# Antibody variants against an actinomycete cupin protein

The target was an (S)-ureidoglycine aminohydrolase cupin domain-containing protein from Actinomycetes.

Target sequence: MSENEALASAKTGSETVSLRHVMANTVALPQPQSKPTSRTGQMESTLSLWEAGPHTSTGVWECEPGEFTAVRDTCTEVCQILSGTATVHGDDGTSVHLAAGSLLVLPIGWRGTWVIHETIRKTYVLVGAATEPEPIAEPH

Starting antibody Fv, numbered sequentially along each chain: VH: QVQLQESGPGLVKPSQTLSLTCSFSGFSISFHHIGIGWIRQPSGKGLEWLAYIYEEDDKNYNPSLKSRLTISKDTSKNQVSLKITSVTAADTAVYFCARLTVNYFRYWGQGTLVTVSS VL: DIQMTQSTSSLSASVGDRVTITCRASQRINLFLAWYQQKPGKAVKLLIYYNTFLWSGVPSRFSGSGSGTDYTLTISSLQQEDFATYFCQQLASNPLTFGQGTKLEIK

Co-folded model of the target and the binder:
Amino acid sequence: MSENEALASAKTGSETVSLRHVMANTVALPQPQSKPTSRTGQMESTLSLWEAGPHTSTGVWECEPGEFTAVRDTCTEVCQILSGTATVHGDDGTSVHLAAGSLLVLPIGWRGTWVIHETIRKTYVLVGAATEPEPIAEPH
Amino acid sequence: QVQLQESGPGLVKPSQTLSLTCSFSGFSISFHHIGIGWIRQPSGKGLEWLAYIYEEDDKNYNPSLKSRLTISKDTSKNQVSLKITSVTAADTAVYFCARLTVNYFRYWGQGTLVTVSS
Amino acid sequence: DIQMTQSTSSLSASVGDRVTITCRASQRINLFLAWYQQKPGKAVKLLIYYNTFLWSGVPSRFSGSGSGTDYTLTISSLQQEDFATYFCQQLASNPLTFGQGTKLEIK
């Protein structure tokens, strides 16, 4: 959410800025559709909860067992697994098993493969190339 | 700031192919879950969804028009194009492009009128 | 396909009125409904998504309600800038479909 958008909302709203809420583990999702990068014909579904400009979005996602490839060329994804199991293989040779409670970060530039063993339901936050309030000088 | 603008031929003869371009700024179509869709509105009528495209060429078409539609993207130019073949007077409409985030049309262009006439 | 019906094509009202606009789906859509505002010569604006969530910058006088197949957009105190055409849209399944629109006019 841009600073101007947040300020406009505060000025045009009469009293409050309302929160957004769903029960992520149980909320109904739209009719599933084919996942384009699936090697096994998986169906996926997504509920988009909120977006702030081009940088940030969040929601709930579900996908069937099977295998698909994924890339994060333009965003970092932070996600938490609510139910199901999967194994994620990075192109760098890393491998991580996921289950309910897993917290996963897929940073910008990440590429890999998901192998879903039991239907995954997750929350996600996608963040583009974020701009911090003040630049932080990195040590060399 | 998200901005979209449609461009098209204005006038097209029957049986020809209608080509439309959506030029956009303030976001990348390579961003996960961000897409571009096309919607049209014939004069005095409602809105009709035509197609959308997301990253990794995730395309979807309105089944009633699918055989005549082609959607494509040029990420380096920040453009999405729509082609409609074999046009008739029924294809006369204002054509909108819009940015989607998971199927909500959150930002719209102003639209461009296309008239199909001999 | 899910058909969306706005049975009222035109509605007259005065500034300050409470206005309701209805939308009916041909089958249950589980709150996957959006409302849009269209004015001549201007870009269409998203007002409400997921039935009840106001989009950024939308005044709090707009609200959405309903469930199952029956949904309502309410404007609690109509302002001069609110005279427009309003469309509902479902995204429970493809193809994405819109209502026919309700034009809100000055009485």

All structures and effects on binding described here were computed predictions rather than measurements.

1. Replacing heavy-chain aspartate 58 with glycine was predicted to boost binding, and this variant became the parent sequence. Asp58 had rested against target Pro36, which glycine only grazed. The antibody shifted on the target, and heavy-chain His33 lost contact with target Leu126. Removing a charge or freeing the backbone may have allowed a better overall fit.

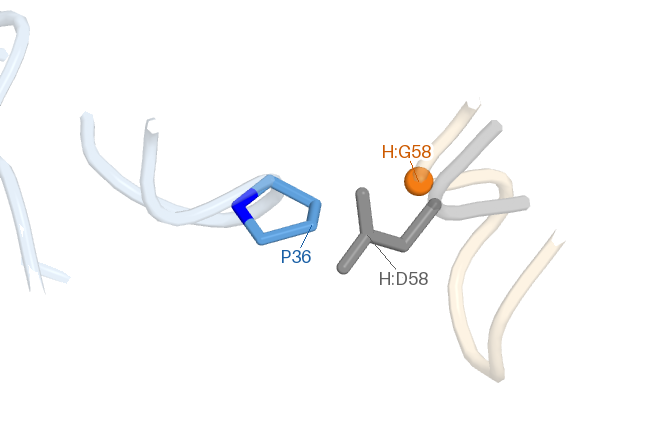
Heavy-chain aspartate 58 to glycine beside target Pro36, with the old side chain gray, the new residue orange and the target blue. Throughout, dashed lines are the polar contacts of just the one model drawn; the text goes by what most predictions agree on, which may be fewer bonds.

2. Heavy-chain histidine 32 to proline, together with light-chain alanine 92 to tyrosine, increased predicted affinity, and both were carried forward. Where histidine had touched target Leu126, proline also reached Arg72 and Cys75. Tyr92 kept the backbone hydrogen bond to target Gln31 and added packing against Pro30 and Gln31. Elsewhere, heavy-chain Glu56 gained a salt bridge to target Lys35. Both new rings plausibly fitted the surface more closely, though neither could be credited alone.

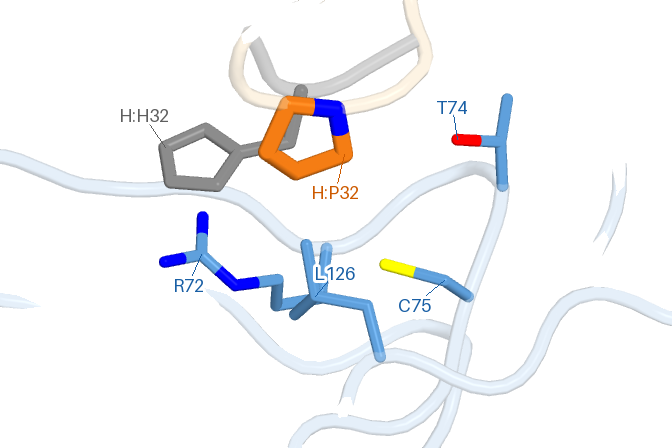
Heavy-chain histidine 32 to proline, with target Arg72, Thr74, Cys75 and Leu126.

3. Light-chain threonine 52 to aspartate and asparagine 94 to tyrosine left predicted binding about the same, so the parent sequence stayed. Position 52 had no lasting target contact in either form. Tyr94 exchanged asparagine's hydrogen bond to target Gln33 for packing on that residue, possibly an even trade.

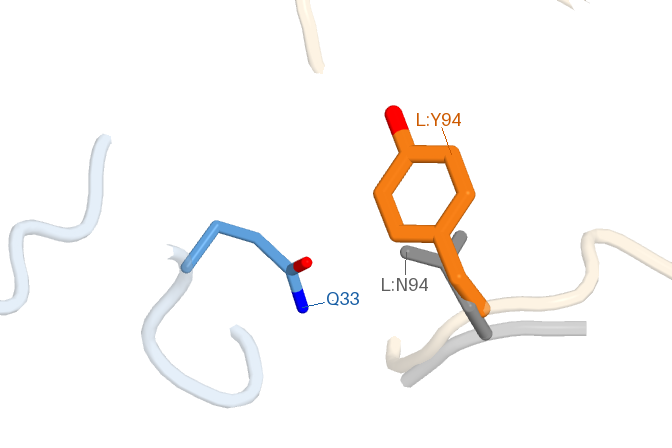
Light-chain asparagine 94 to tyrosine beside target Gln33.

4. The pairing of light-chain serine 56 to glutamate with serine 93 to lysine was computed to be neutral and was not kept. Glu56 gave up serine's glancing contacts with target Glu15 and Arg20, while Lys93 lay against target Gln31 as serine had. Neither new charge found a salt-bridge partner.

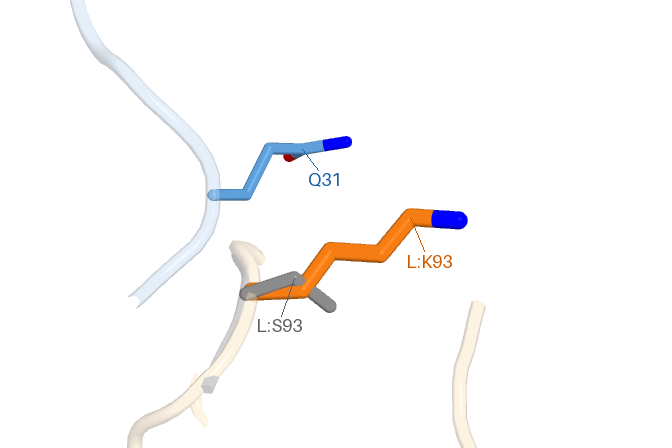
Light-chain serine 93 to lysine beside target Gln31.

5. With heavy-chain serine 30 to aspartate and asparagine 60 to glutamine, predicted affinity held steady, and the parent sequence remained. Position 30 lost its backbone hydrogen bond to target Thr74, and position 60 still only brushed target Gln33. A new hydrogen bond from heavy-chain Tyr52 to that glutamine may have offset the loss.

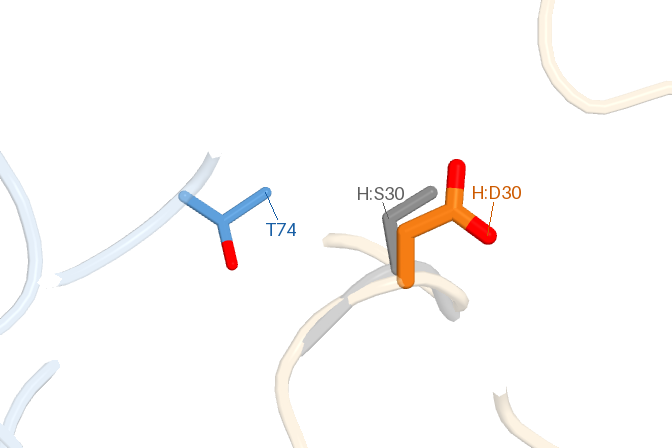
Heavy-chain serine 30 to aspartate beside target Thr74.

6. Heavy-chain threonine 101 to histidine plus light-chain tyrosine 50 to isoleucine roughly matched the parent sequence in silico, and neither was retained. His101 preserved the hydrogen bond to target Glu51, added another to target Ser48 and packed against both. Ile50 met target Leu47 as tyrosine had, suggesting that this hydrophobic contact did not require an aromatic ring.

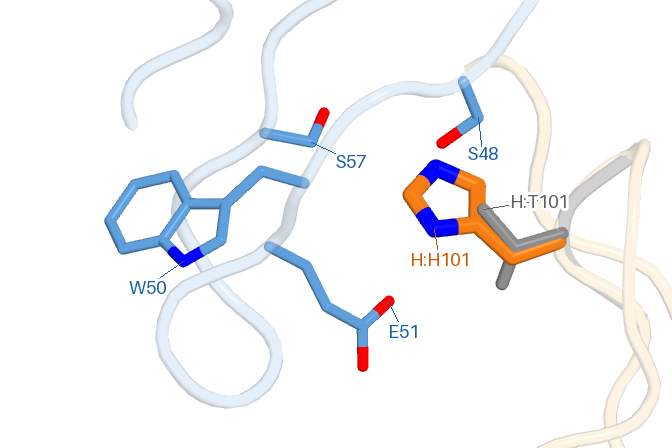
Heavy-chain threonine 101 to histidine, with target Ser48, Trp50, Glu51 and Ser57.

7. Heavy-chain asparagine 103 to glutamine and light-chain tryptophan 55 to tyrosine gave a comparable predicted binder, leaving the parent sequence in place. The longer glutamine kept the hydrogen bond to the target backbone at Ser48 and also reached that of Thr46. Tyr55 hydrogen-bonded to target Glu51, where tryptophan had packed. Such bonds compete with water, which may explain the lack of gain.

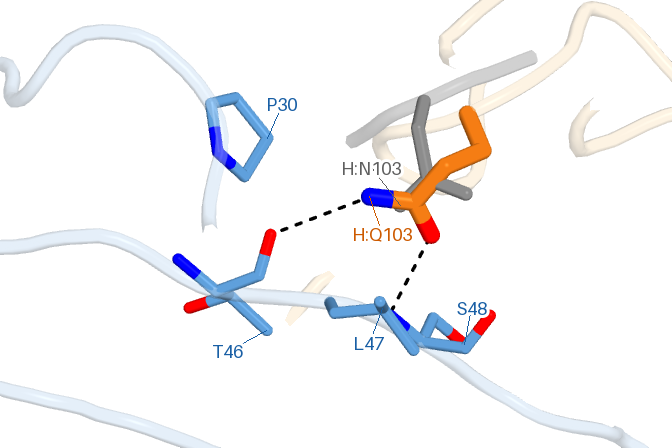
Heavy-chain asparagine 103 to glutamine, with target Pro30, Thr46, Leu47 and Ser48.

8. Heavy-chain histidine 33 to glycine, together with light-chain phenylalanine 32 to glycine, was predicted to diminish binding, and both were dropped. His33 had lain against target Thr46 and Tyr124, while Phe32 had covered the target's hydrophobic patch of Ala28, Leu29, Pro30 and Leu47. Neither glycine maintained contact. Lost ring packing was the likely cost, although this step could not apportion it between the replacements.

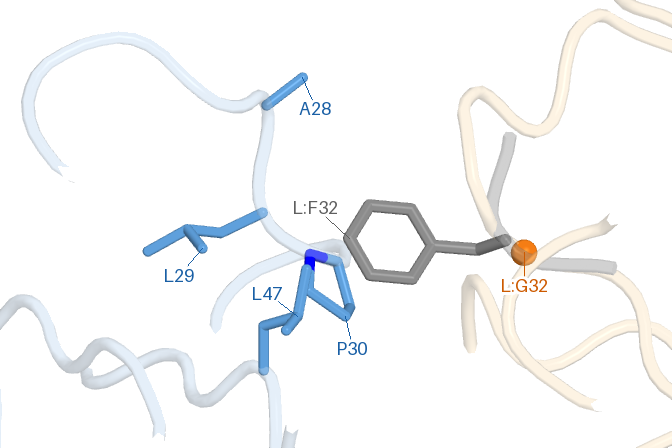
Light-chain phenylalanine 32 to glycine, with target Ala28, Leu29, Pro30 and Leu47.

9. Changing heavy-chain phenylalanine 31 to tyrosine and valine 102 to threonine made little difference to computed binding, so the parent sequence stood. Tyr31 retained packing on target His55, Cys75 and Leu126 and added hydrogen bonds to Ser57 and the nearby target backbone. Thr102 stayed against target Thr46 and bonded to Ser48. The new hydroxyls found partners, but perhaps only repaid the cost of shedding water.

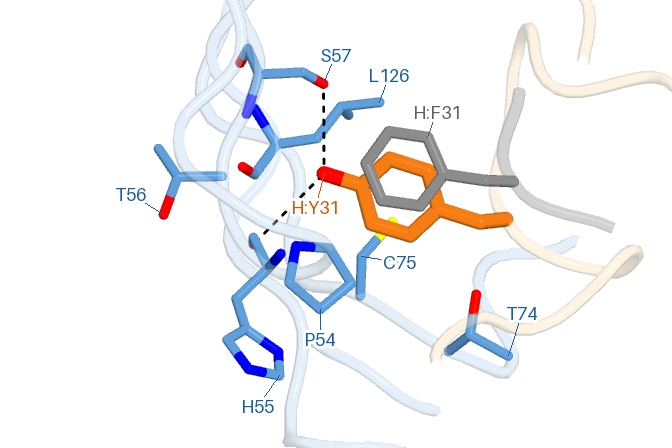
Heavy-chain phenylalanine 31 to tyrosine, with target residues including His55, Ser57, Cys75 and Leu126.

10. Heavy-chain tyrosine 54 to asparagine and glutamate 55 to tyrosine outperformed the parent sequence in silico, and both were carried forward. Neither old residue had held a target contact, and the new ones merely skimmed target Pro36 and Lys35, respectively, so local contacts did not explain the result. The benefit may have been indirect: hydrogen bonds appeared from heavy-chain Gly26 to target His55, heavy-chain Tyr52 to target Gln33, and heavy-chain Arg99 to the backbone of target Pro54.

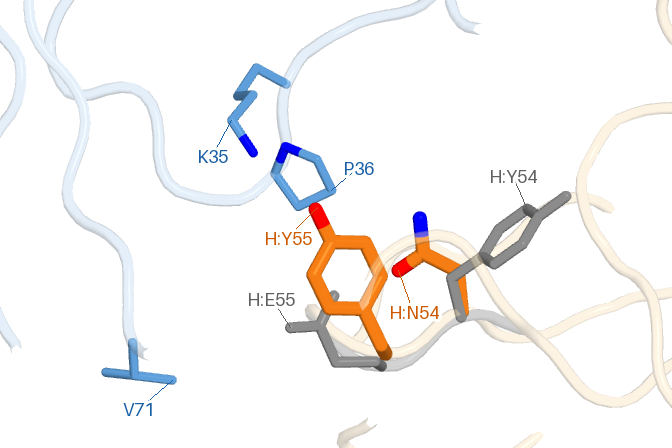
Heavy-chain tyrosine 54 to asparagine and glutamate 55 to tyrosine, with target Lys35, Pro36 and Val71.

11. Heavy-chain asparagine 54 to aspartate was computed to be neutral against the new parent sequence and was not adopted. Like the amide, the acid scarcely reached target Pro36. Heavy-chain Arg99 lost its hydrogen bond to target Pro54, suggesting that this bond alone had not driven the previous gain.

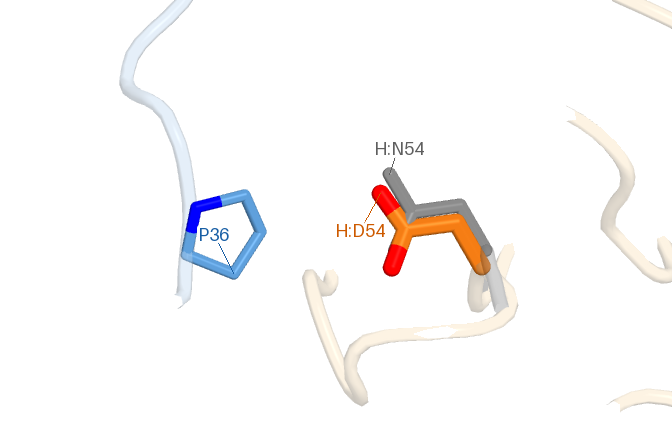
Heavy-chain asparagine 54 to aspartate beside target Pro36.

12. Heavy-chain asparagine 60 to glutamine, now tried alone, left predicted affinity essentially unchanged and was set aside. The extra methylene turned a faint contact with target Gln33 into a hydrogen bond. That residue already had partners in heavy-chain Tyr52 and light-chain Asn94, so another may have added little.

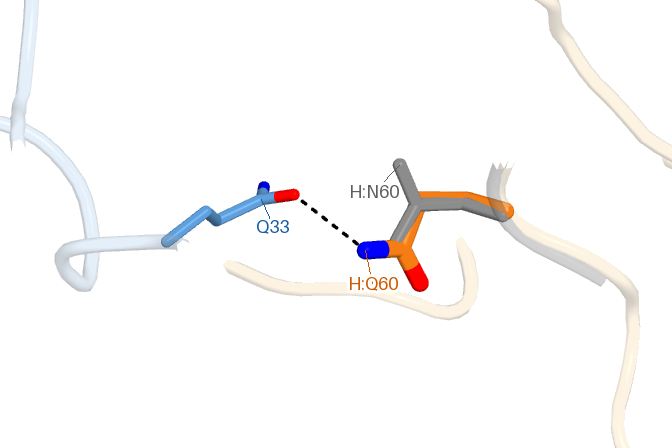
Heavy-chain asparagine 60 to glutamine beside target Gln33.

13. Combining heavy-chain glycine 26 to glutamine with phenylalanine 31 to tryptophan produced a similar predicted binder, and the parent sequence stayed. The larger ring kept phenylalanine's packing partners, spread onto target residues including Pro54, Thr56 and Gly128, and hydrogen-bonded to target Ser57. However, position 26 lost its backbone bond to target His55, and heavy-chain Tyr52 and Arg99 lost the bonds gained in step 10. The gains and losses may have cancelled.

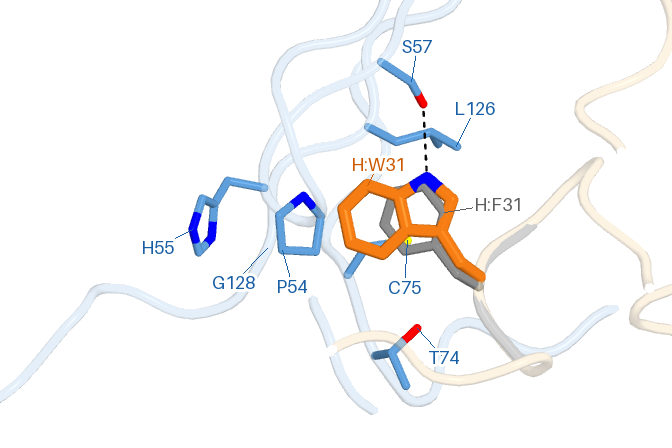
Heavy-chain phenylalanine 31 to tryptophan, with target residues including Pro54, His55, Ser57, Leu126 and Gly128.

14. On its own, heavy-chain serine 30 to aspartate had no clear effect on predicted binding and was not kept. Unlike in step 5, Asp30 made a backbone hydrogen bond to target Thr74, which serine now only grazed. Meanwhile, heavy-chain Gly26, Phe31 and Arg99 lost hydrogen bonds, so the replacement seemed to redistribute contacts without a net benefit.

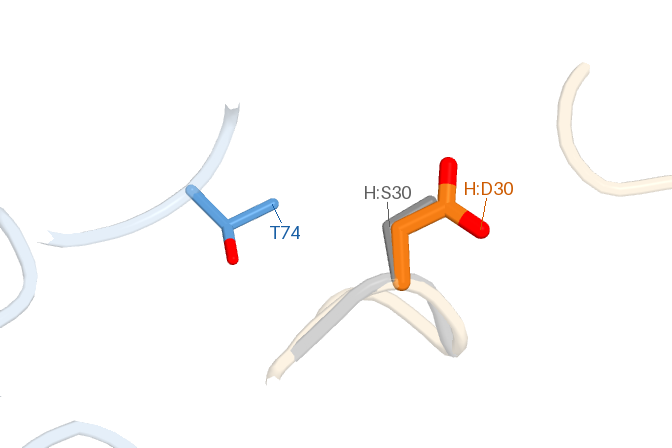
Heavy-chain serine 30 to aspartate next to target Thr74.

15. Heavy-chain serine 28 to glycine and threonine 101 to serine performed about level with the parent sequence in silico and did not displace it. Gly28 lost a marginal contact with target Thr74. Ser101 gave up packing on target Glu51 but kept the hydrogen bond, a feature shared by every residue tried there.

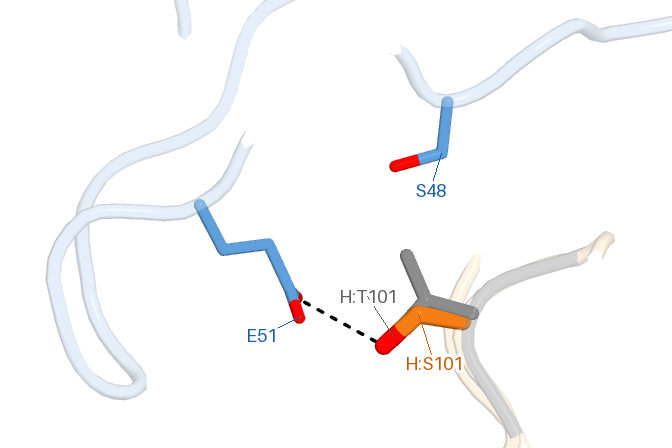
Heavy-chain threonine 101 to serine, with target Ser48 and Glu51.

The best design overall was the step 10 variant, a far better predicted binder than the start, with a confidently modelled interface. It carried heavy-chain Pro32, Asn54, Tyr55 and Gly58, plus light-chain Tyr92.

Final sequence: VH: QVQLQESGPGLVKPSQTLSLTCSFSGFSISFPHIGIGWIRQPSGKGLEWLAYINYEDGKNYNPSLKSRLTISKDTSKNQVSLKITSVTAADTAVYFCARLTVNYFRYWGQGTLVTVSS VL: DIQMTQSTSSLSASVGDRVTITCRASQRINLFLAWYQQKPGKAVKLLIYYNTFLWSGVPSRFSGSGSGTDYTLTISSLQQEDFATYFCQQLYSNPLTFGQGTKLEIK

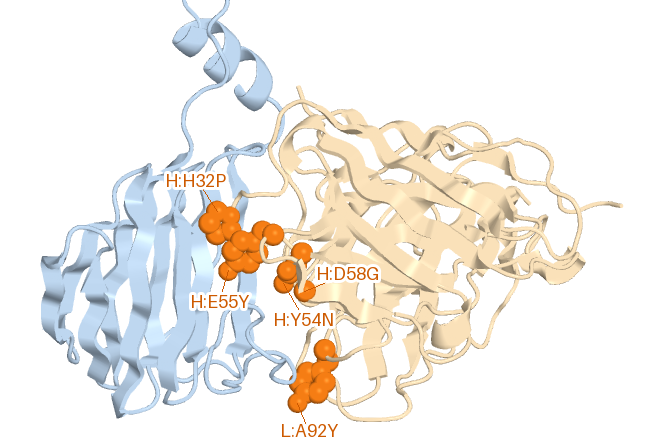
The whole final complex, with the target pale blue, the antibody pale orange and side chains that differ from the start as orange spheres.

Against this target, the predictions favored rings on the nonpolar patches. Heavy-chain Phe31 and Pro32 covered target Cys75 and Leu126, with heavy-chain His33 against target Thr46 and Tyr124. Light-chain Phe32 and Tyr92 together covered target Ala28 through Gln31, while light-chain Tyr49, Tyr50 and Phe53 met target Leu47 and Leu49. Other aromatics were tolerated at heavy-chain position 31, as was isoleucine at light-chain position 50.

Around this packing, the favored design supplied complementary polar groups: heavy-chain Arg99 for target Glu51, heavy-chain Glu56 for target Lys35, and hydrogen-bonding side chains at heavy-chain positions 101, 103 and 104 for target Ser48 and Glu51. The predictions also preferred glycine over aspartate at heavy-chain position 58, and the heavy-chain Asn54 and Tyr55 pair, despite little direct contact. They argued against stripping the rings from heavy-chain position 33 and light-chain position 32 together, and gave little reward for simply adding charges or hydrogen bonds.